# A helical minibinder against an AMP-binding enzyme C-terminal domain

The starting design is an 87-residue minibinder that lays its first and third helices against an AMP-binding enzyme C-terminal domain-containing protein from Strongyloidea. The target sequence shown may be just one domain of that protein.

Target: MIKVRGWQVNPYEIEEAIKSNVDGVKDCAVVGVKYGSDGHRPKAFVVGDVDKDAVKEFVKEKFISYKHLCAVEIVDDIPKTPSGKIMRTKLAGEVNPYL

Starting design: SISVEEKLAILTAVKNYVRPYARKYSGIRERDLVSAFDAVMRLARRGKLSDRVIEDLLERADTFKKFGTRQQLLNLINKLRYVAENQ

This is the structural model for those sequences.
């Protein structure tokens, strides 16, 4: 769970909405990233031939404001454990913000 | 546009957050708070709760989370009642 201004955000529901509704998306991960003094905001990492502004606008249209993405990044792959789980901490980590 | 299901989930989340605070402030009854949320949820189920109104309710809840005053909780409850009566 991501906490955005104290509201819980389930990254899975945003990921599934993006994958199901935005043409060109092959895979997607949503993580919480530090954002100013207000704690965390959702950020999406997207694999596919897709305009990152289209992803951001889709989420803005379909979800309440605290679930809106602060950023979208098009990436080559999404890091996963051997069991196939998205490595969200690695994507959100300060060592490599793109992971 | 925000779906009916999303609006109901948001109203439930806000209700669950503010509900424990009703016991902390004199002149606020938990049953009145719950009743106000339930009335707005009935509007949402009927498709009568606009995106603008749900966003305004969230903003009021954010203000309460930030400052935590009795008056802000009352303002939220009064807004819910106004919405329920005037939609």
């Amino acid at each position: 769970m991501i906490k955005v201004r104290g509201w819980q955000v389930n990254p899975y529901e945003i990921e599934e909405a993006i994958k199901s509704n935005v043409d060109g998306v092959k895979d997607c991960a949503v993580v919480g990233v530090k954002y100013g003094s207000d704690g965390h905001r959702p950020k999406a990492f997207v694999v596919g031939d897709v305009d990152k502004d289209a992803v951001k606008e889709f989420v803005k249209e379909k979800f309440i404001s605290y679930k809106h993405l602060c950023a979208v990044e098009i990436v080559d792959d999404i890091p996963k454990t051997p069991s196939g789980k998205i490595m969200r901490t690695k994507l959100a980590g300060e060592v490599n913000p793109y992971l | 546009s925000i779906s009916v299901e999303e609006k109901l989930a948001i109203l439930t989340a806000v209700k669950n957050y503010v509900r424990p605070y009703a016991r902390k402030y004199s002149g606020i009854r938990e049953r009145d708070l719950v009743s106000a949320f339930d009335a707005v949820m009935r509007l949402a189920r009927r498709g009568k709760l606009s995106d603008r109104v749900i966003e305004d309710l969230l903003e009021r809840a954010d203000t309460f989370k930030k400052f935590g005053t009795r008056q802000q909780l009352l303002n939220l409850i009064n807004k819910l009642r106004y919405v329920a009566e005037n939609q």

Every structure here is a prediction, and every effect on binding is computed rather than measured.

The binder's Ala13, Val14, Tyr17, Leu58, Ala61 and Lys65 gather around target Trp7, and binder Asp62 reaches both that tryptophan and target Arg5. Nearby, the binder's Ile2, Ile10, Ile54, Glu55 and Leu58 lie against target Ile64. Toward the binder's N-terminus, Glu6 pairs with target Lys67 and Ser1 meets the backbone of target Glu61.

## Helix 1 beside target Trp7

Trial 1 is Ala13Glu, at a binder position whose methyl group rests against target Trp7. Predicted binding is reduced, and the variant has no reliable pose from which to read contacts. A likely explanation is that glutamate brings both bulk and a charge to a close, nonpolar contact with the indole ring.

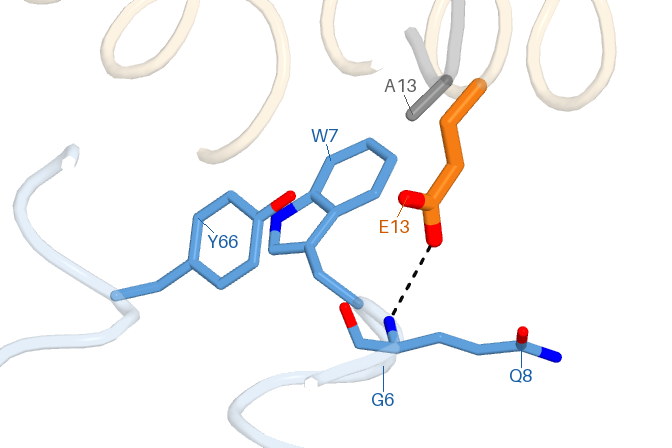
Ala13Glu near target Gly6, Trp7, Gln8 and Tyr66, with the old side chain in gray, the new one in orange and target residues in blue. These views use one predicted model apiece and draw its polar contacts as dashes; some don't hold up in repeat predictions, and the text doesn't count them.

Trial 2, Tyr17Trp, enlarges a binder aromatic that also leans on target Trp7. This replacement reduces predicted binding, and again the binder cannot be placed with confidence. The fused rings of tryptophan may not fit the space that tyrosine's single ring occupies.

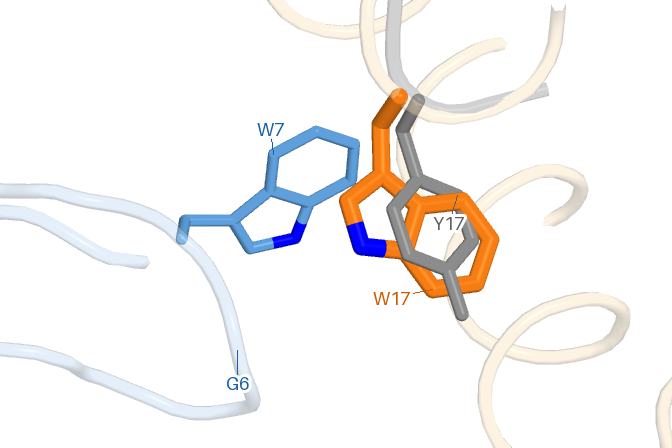
Tyr17Trp with target Gly6 and Trp7.

In trial 3, Val14Ile adds one carbon to another of the binder's contacts with target Trp7. Predicted binding is improved, so Ile14 joins the running best. The isoleucine touches the same tryptophan and gains no new partner. It probably fills the space beside the ring a little more completely while keeping valine's branched, nonpolar character.

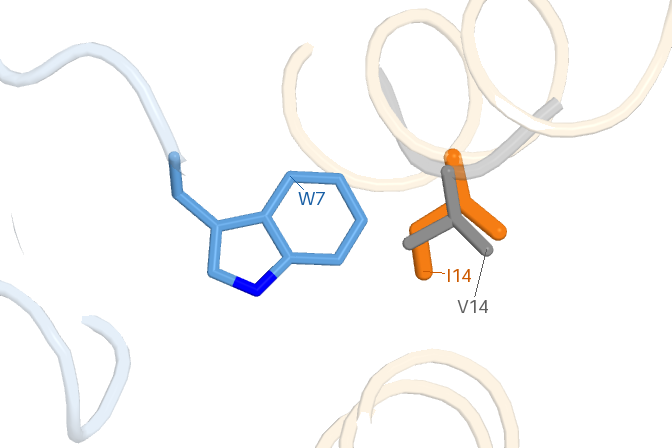
Val14Ile beside target Trp7.

## Helix 3 around position 62

Trial 4 makes the replacement Phe67Lys, where the binder's phenylalanine has no lasting contact with the target. The result is improved predicted binding, and Lys67 is carried forward. The lysine has no lasting target contact either, so the interface contacts do not explain the gain. An effect on the binder's own surface or helix is possible.

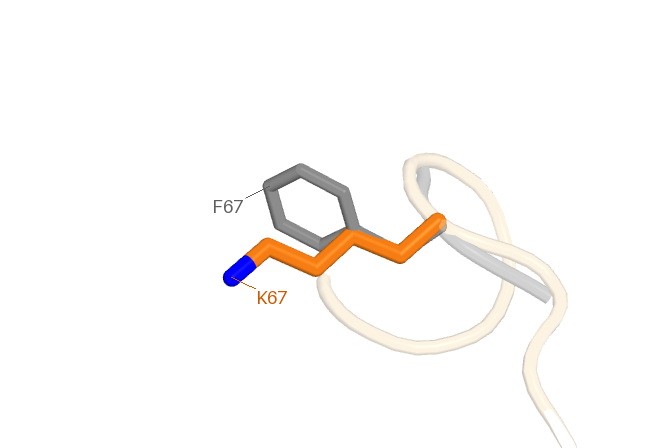
Phe67Lys, with no target residue close enough to be drawn.

Trial 5 is Asp62Ser. The binder's aspartate forms a salt bridge with target Arg5 and a hydrogen bond to target Trp7. Predicted binding is greatly reduced. Serine keeps the hydrogen bond but loses the salt bridge. Elsewhere, binder Tyr17 comes off target Trp7, while binder Lys65 picks up a hydrogen bond to the backbone of target Gly6. The negative charge facing the arginine appears to supply something that a neutral hydroxyl cannot.

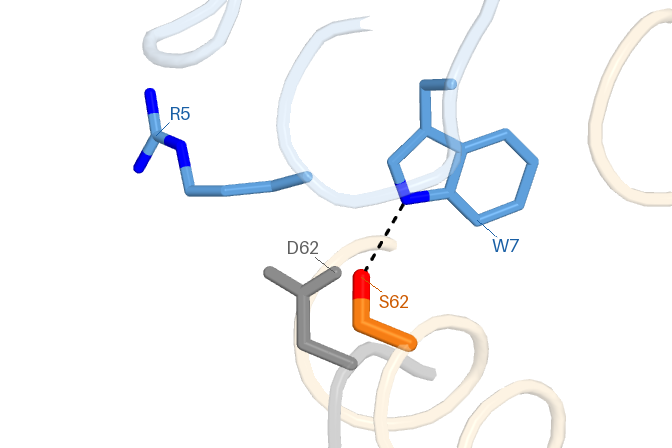
Asp62Ser with target Arg5 and Trp7.

## The edges of the target's Glu61 to Lys67 stretch

Trial 6, Ser1Asp, changes the binder's first residue, which makes a backbone-to-backbone hydrogen bond with target Glu61. A large reduction in predicted binding follows. The backbone bond survives, so no lost contact accounts for it. One plausible cause is repulsion between the new carboxylate and the target's glutamate.

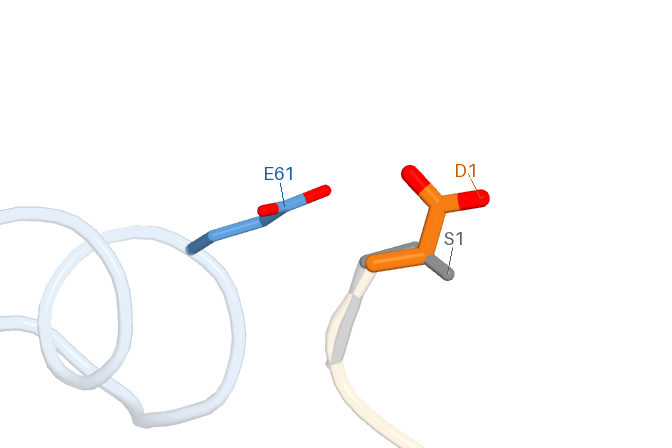
Ser1Asp next to target Glu61.

In trial 7 the replacement is Glu55Leu. Binder Glu55 lies against target Ile64 and Ser65, and it hydrogen bonds to both the side chain and the backbone of that serine. Predicted binding is sharply reduced, with no trustworthy pose. Leucine could offer a nonpolar surface to the isoleucine, but its side chain cannot form hydrogen bonds. Those bonds probably help fix helix 3 in place.

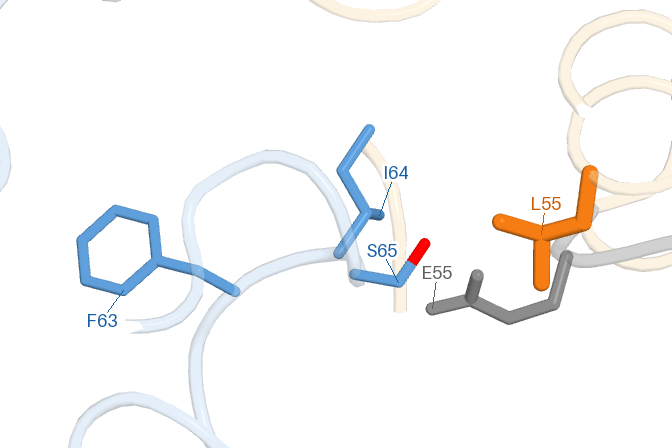
Glu55Leu with target Phe63, Ile64 and Ser65.

Trial 8 shortens a binder side chain by one methylene with Glu6Asp. The glutamate packs against target Lys67 and forms a salt bridge with it, while sitting close to the like charge of target Glu13. Here predicted binding is much reduced. Aspartate retains the salt bridge and the nearby like charge, but no longer packs against the lysine. Charge alone therefore seems insufficient, and the length of the glutamate probably matters too.

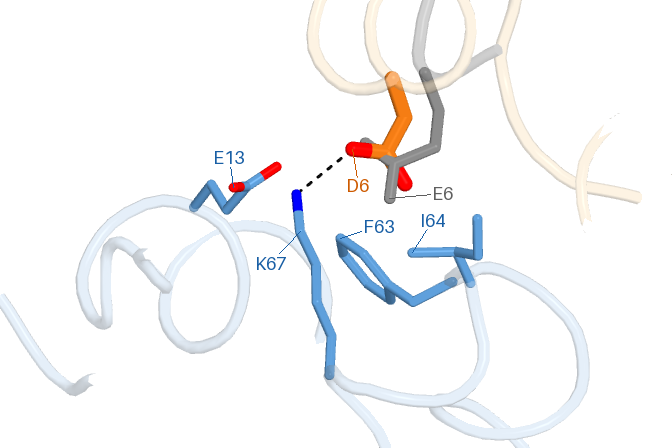
Glu6Asp among target Glu13, Phe63, Ile64 and Lys67.

## Helix 3 facing target Arg5 and Trp7

Trial 9, Asp62Ile, returns to the binder aspartate that pairs with target Arg5 and hydrogen bonds to target Trp7. Predicted binding is reduced by a wide margin, and the complex has no dependable pose. An isoleucine side chain can make neither polar interaction. Serine and isoleucine differ in size and polarity but both lack the negative charge, which points to the salt bridge as the shared loss.

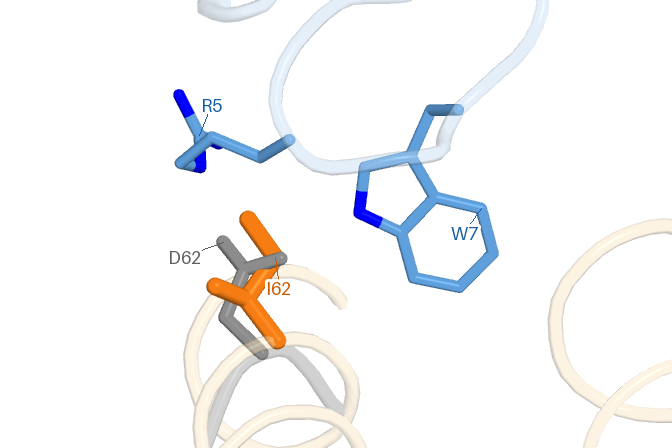
Asp62Ile, laid onto the earlier design's pose, with target Arg5 and Trp7.

Trial 10 is Ala61Met, one position along, where the binder's alanine sits against target Trp7. The replacement strongly reduces predicted binding and leaves the binder's placement uncertain. Methionine is nonpolar and often packs well on aromatic rings, so the likely problem is a lack of room.

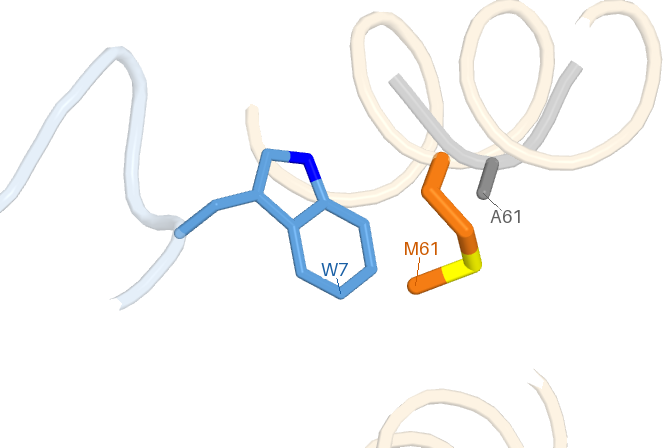
Ala61Met beside target Trp7.

Trial 11 changes the same binder contact with target Trp7 through Ala61Glu. Predicted binding is again greatly reduced, and no convincing pose emerges. With a neutral and a charged long side chain faring alike, size is the simplest explanation. Alanine may be what lets helix 3 come close to the ring.

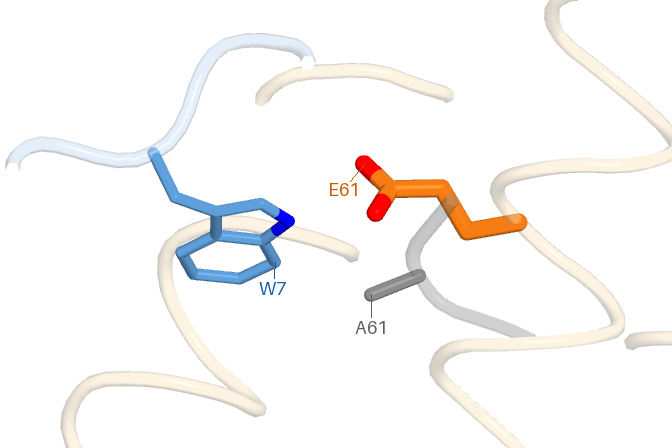
Ala61Glu beside target Trp7.

## Along the face of helix 1

Trial 12 introduces Ala9Glu, at a binder alanine that makes no consistent contact with the target. Predicted binding is improved, and Glu9 becomes part of the running best. The longer side chain reaches target Lys67 and forms a salt bridge, joining binder Glu6 at that lysine. It also comes near the negative charge of target Glu13, but the new attraction apparently outweighs that repulsion.

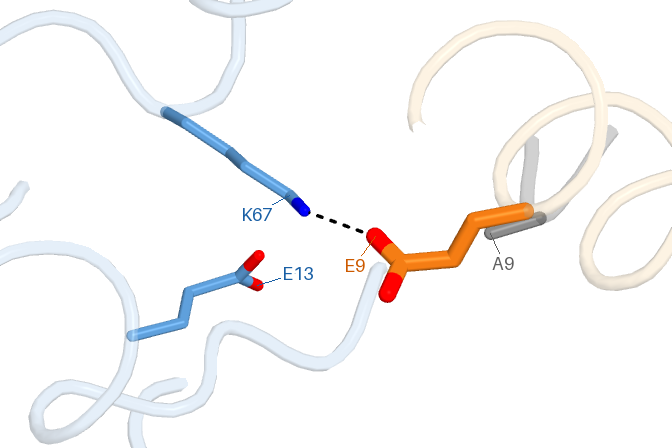
Ala9Glu with target Glu13 and Lys67.

Trial 13 repeats Ala13Glu on the running best, which now carries Glu9, Ile14 and Lys67. Binder Ala13 still rests on target Trp7. This time the reduction in predicted binding is large, and once more there is no reliable pose. The contrast with position 9, one helical turn away, is useful. There a glutamate finds a positive partner, whereas here it is probably pressed against an aromatic ring.

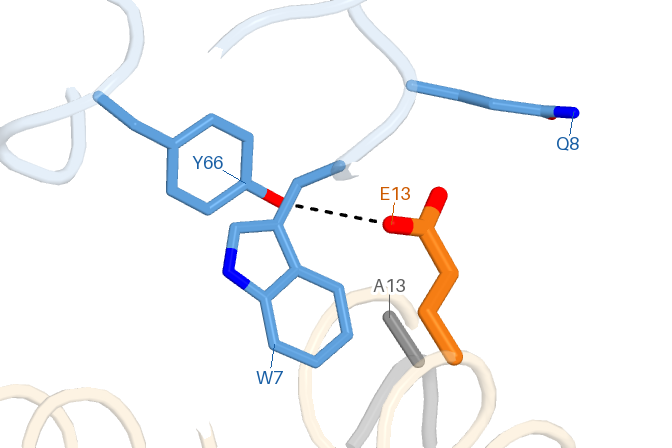
Ala13Glu near target Trp7, Gln8 and Tyr66.

Trial 14 combines two binder replacements, Glu5Arg/Ile10Thr. Glu5 has no persistent target contact, and Ile10 packs against target Ile64 and Tyr66. Together they improve predicted binding, and both are kept. Binder Arg5 makes no persistent contact either, while Thr10 holds on to target Ile64 but not Tyr66. Binder Glu6 gains packing against target Ile64, and binder Ser1 loses its backbone hydrogen bond to target Glu61. The smaller threonine might let the helix settle differently, or the arginine might ease repulsion among the binder's nearby glutamates. Neither replacement is tested alone, so the gain belongs to the pair.

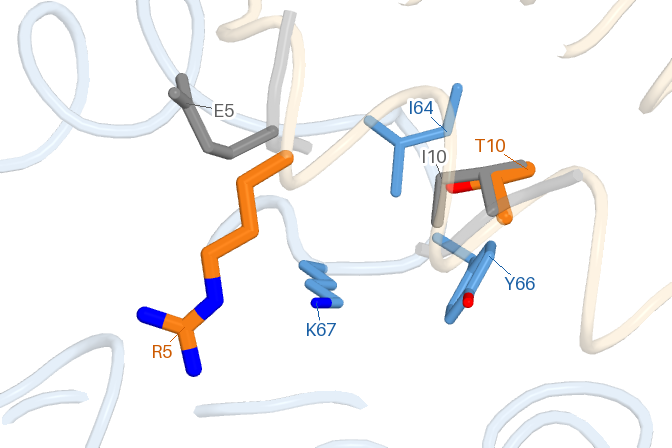
Glu5Arg/Ile10Thr with target Ile64, Tyr66 and Lys67.

Trial 15 is Ser1Asn. At this stage the binder's serine only grazes target Glu61 and Lys62. Predicted binding is essentially unchanged, and the running best keeps Ser1. Asparagine brushes the same two residues just as lightly. It is about the size of aspartate but neutral, which fits the idea that charge is the trouble in Ser1Asp, although the two trials start from different designs.

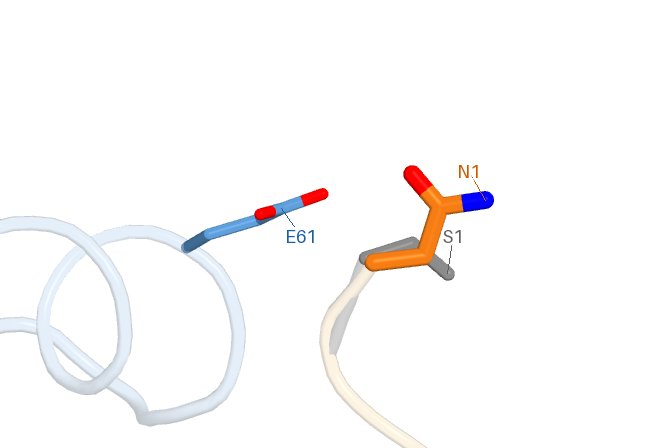
Ser1Asn next to target Glu61.

## Side chains that meet target Ile64

Trial 16, Leu58Tyr, alters a central binder residue that touches target Trp7, Ile64 and Tyr66 at once. The outcome is reduced predicted binding. Tyrosine keeps those contacts and adds a hydrogen bond to target Arg5. However, binder Glu6 loses its packing on target Ile64, and binder Ala13 loses its packing on target Trp7. The larger ring probably nudges helix 1 away, costing more than the new bond returns.

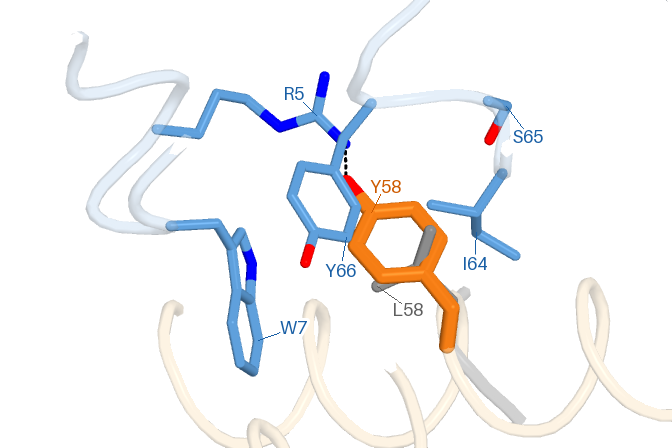
Leu58Tyr among target Arg5, Trp7, Ile64, Ser65 and Tyr66.

Trial 17 is Glu6Thr. In the running best, this binder glutamate packs against target Phe63, Ile64 and Lys67, hydrogen bonds to the Ile64 backbone and forms a salt bridge with Lys67, all close to target Glu13. Predicted binding is severely reduced. Threonine keeps only the packing on target Ile64. Binder Ser1 regains its backbone bond to target Glu61 and the like-charge pairing with target Glu13 disappears, but these evidently do not compensate. As with aspartate, the shorter side chain seems unable to cover everything glutamate reaches.

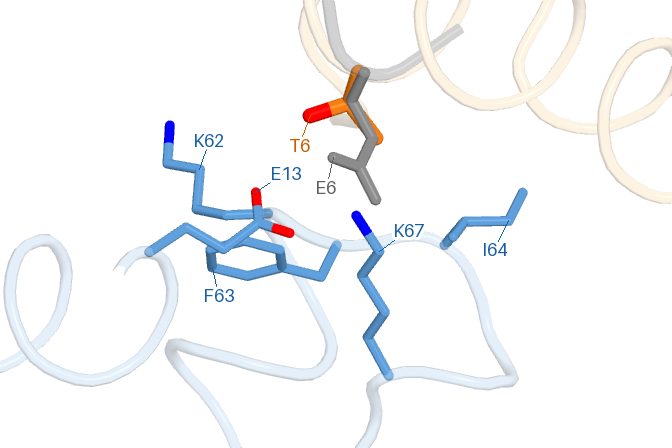
Glu6Thr among target Glu13, Lys62, Phe63, Ile64 and Lys67.

## What the target wants from a binder

The best design overall comes from trial 14 and carries Glu5Arg/Ala9Glu/Ile10Thr/Val14Ile/Phe67Lys. Its predicted binding is greatly improved over the start, and its interface is modelled with confidence.

Final design: SISVREKLETLTAIKNYVRPYARKYSGIRERDLVSAFDAVMRLARRGKLSDRVIEDLLERADTFKKKGTRQQLLNLINKLRYVAENQ

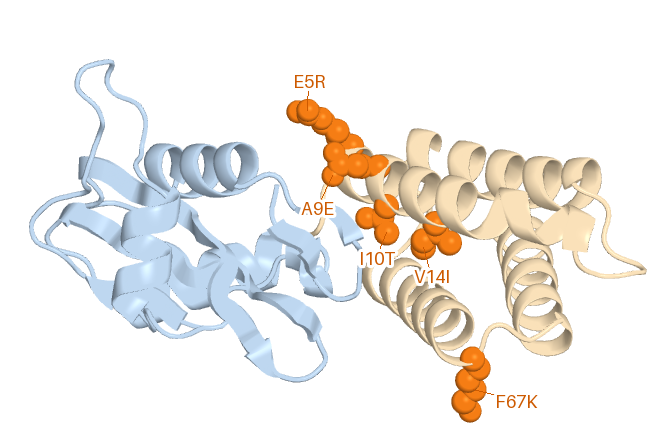
The whole final complex, with the target in pale blue, the binder in pale orange and the side chains that differ from the start as orange spheres.

Around target Trp7, the predictions favor a close fit of mostly nonpolar side chains: alanine at binder positions 13 and 61, isoleucine at 14 and tyrosine at 17. Leucine at 58 links this patch to target Ile64, which also receives binder Ile2, Thr10 and Ile54. Of these last three, positions 2 and 54 are untested, and Thr10 is supported only together with binder Arg5.

Around those nonpolar contacts, the predictions favor well-placed carboxylates. Binder Asp62 pairs with target Arg5, binder Glu55 hydrogen bonds to target Ser65, and binder Glu6 and Glu9 share target Lys67. Position 6 appears to need glutamate's full length as well as its charge. Away from the interface, lysine is preferred to phenylalanine at binder position 67, for reasons the contacts do not reveal.

The predictions argue against long side chains at binder positions 13 and 61, larger rings at 17 and 58, and the loss of the carboxylates at 6, 55 and 62. They also disfavor an acidic residue at position 1, beside target Glu61, where neutral serine and asparagine do about equally well.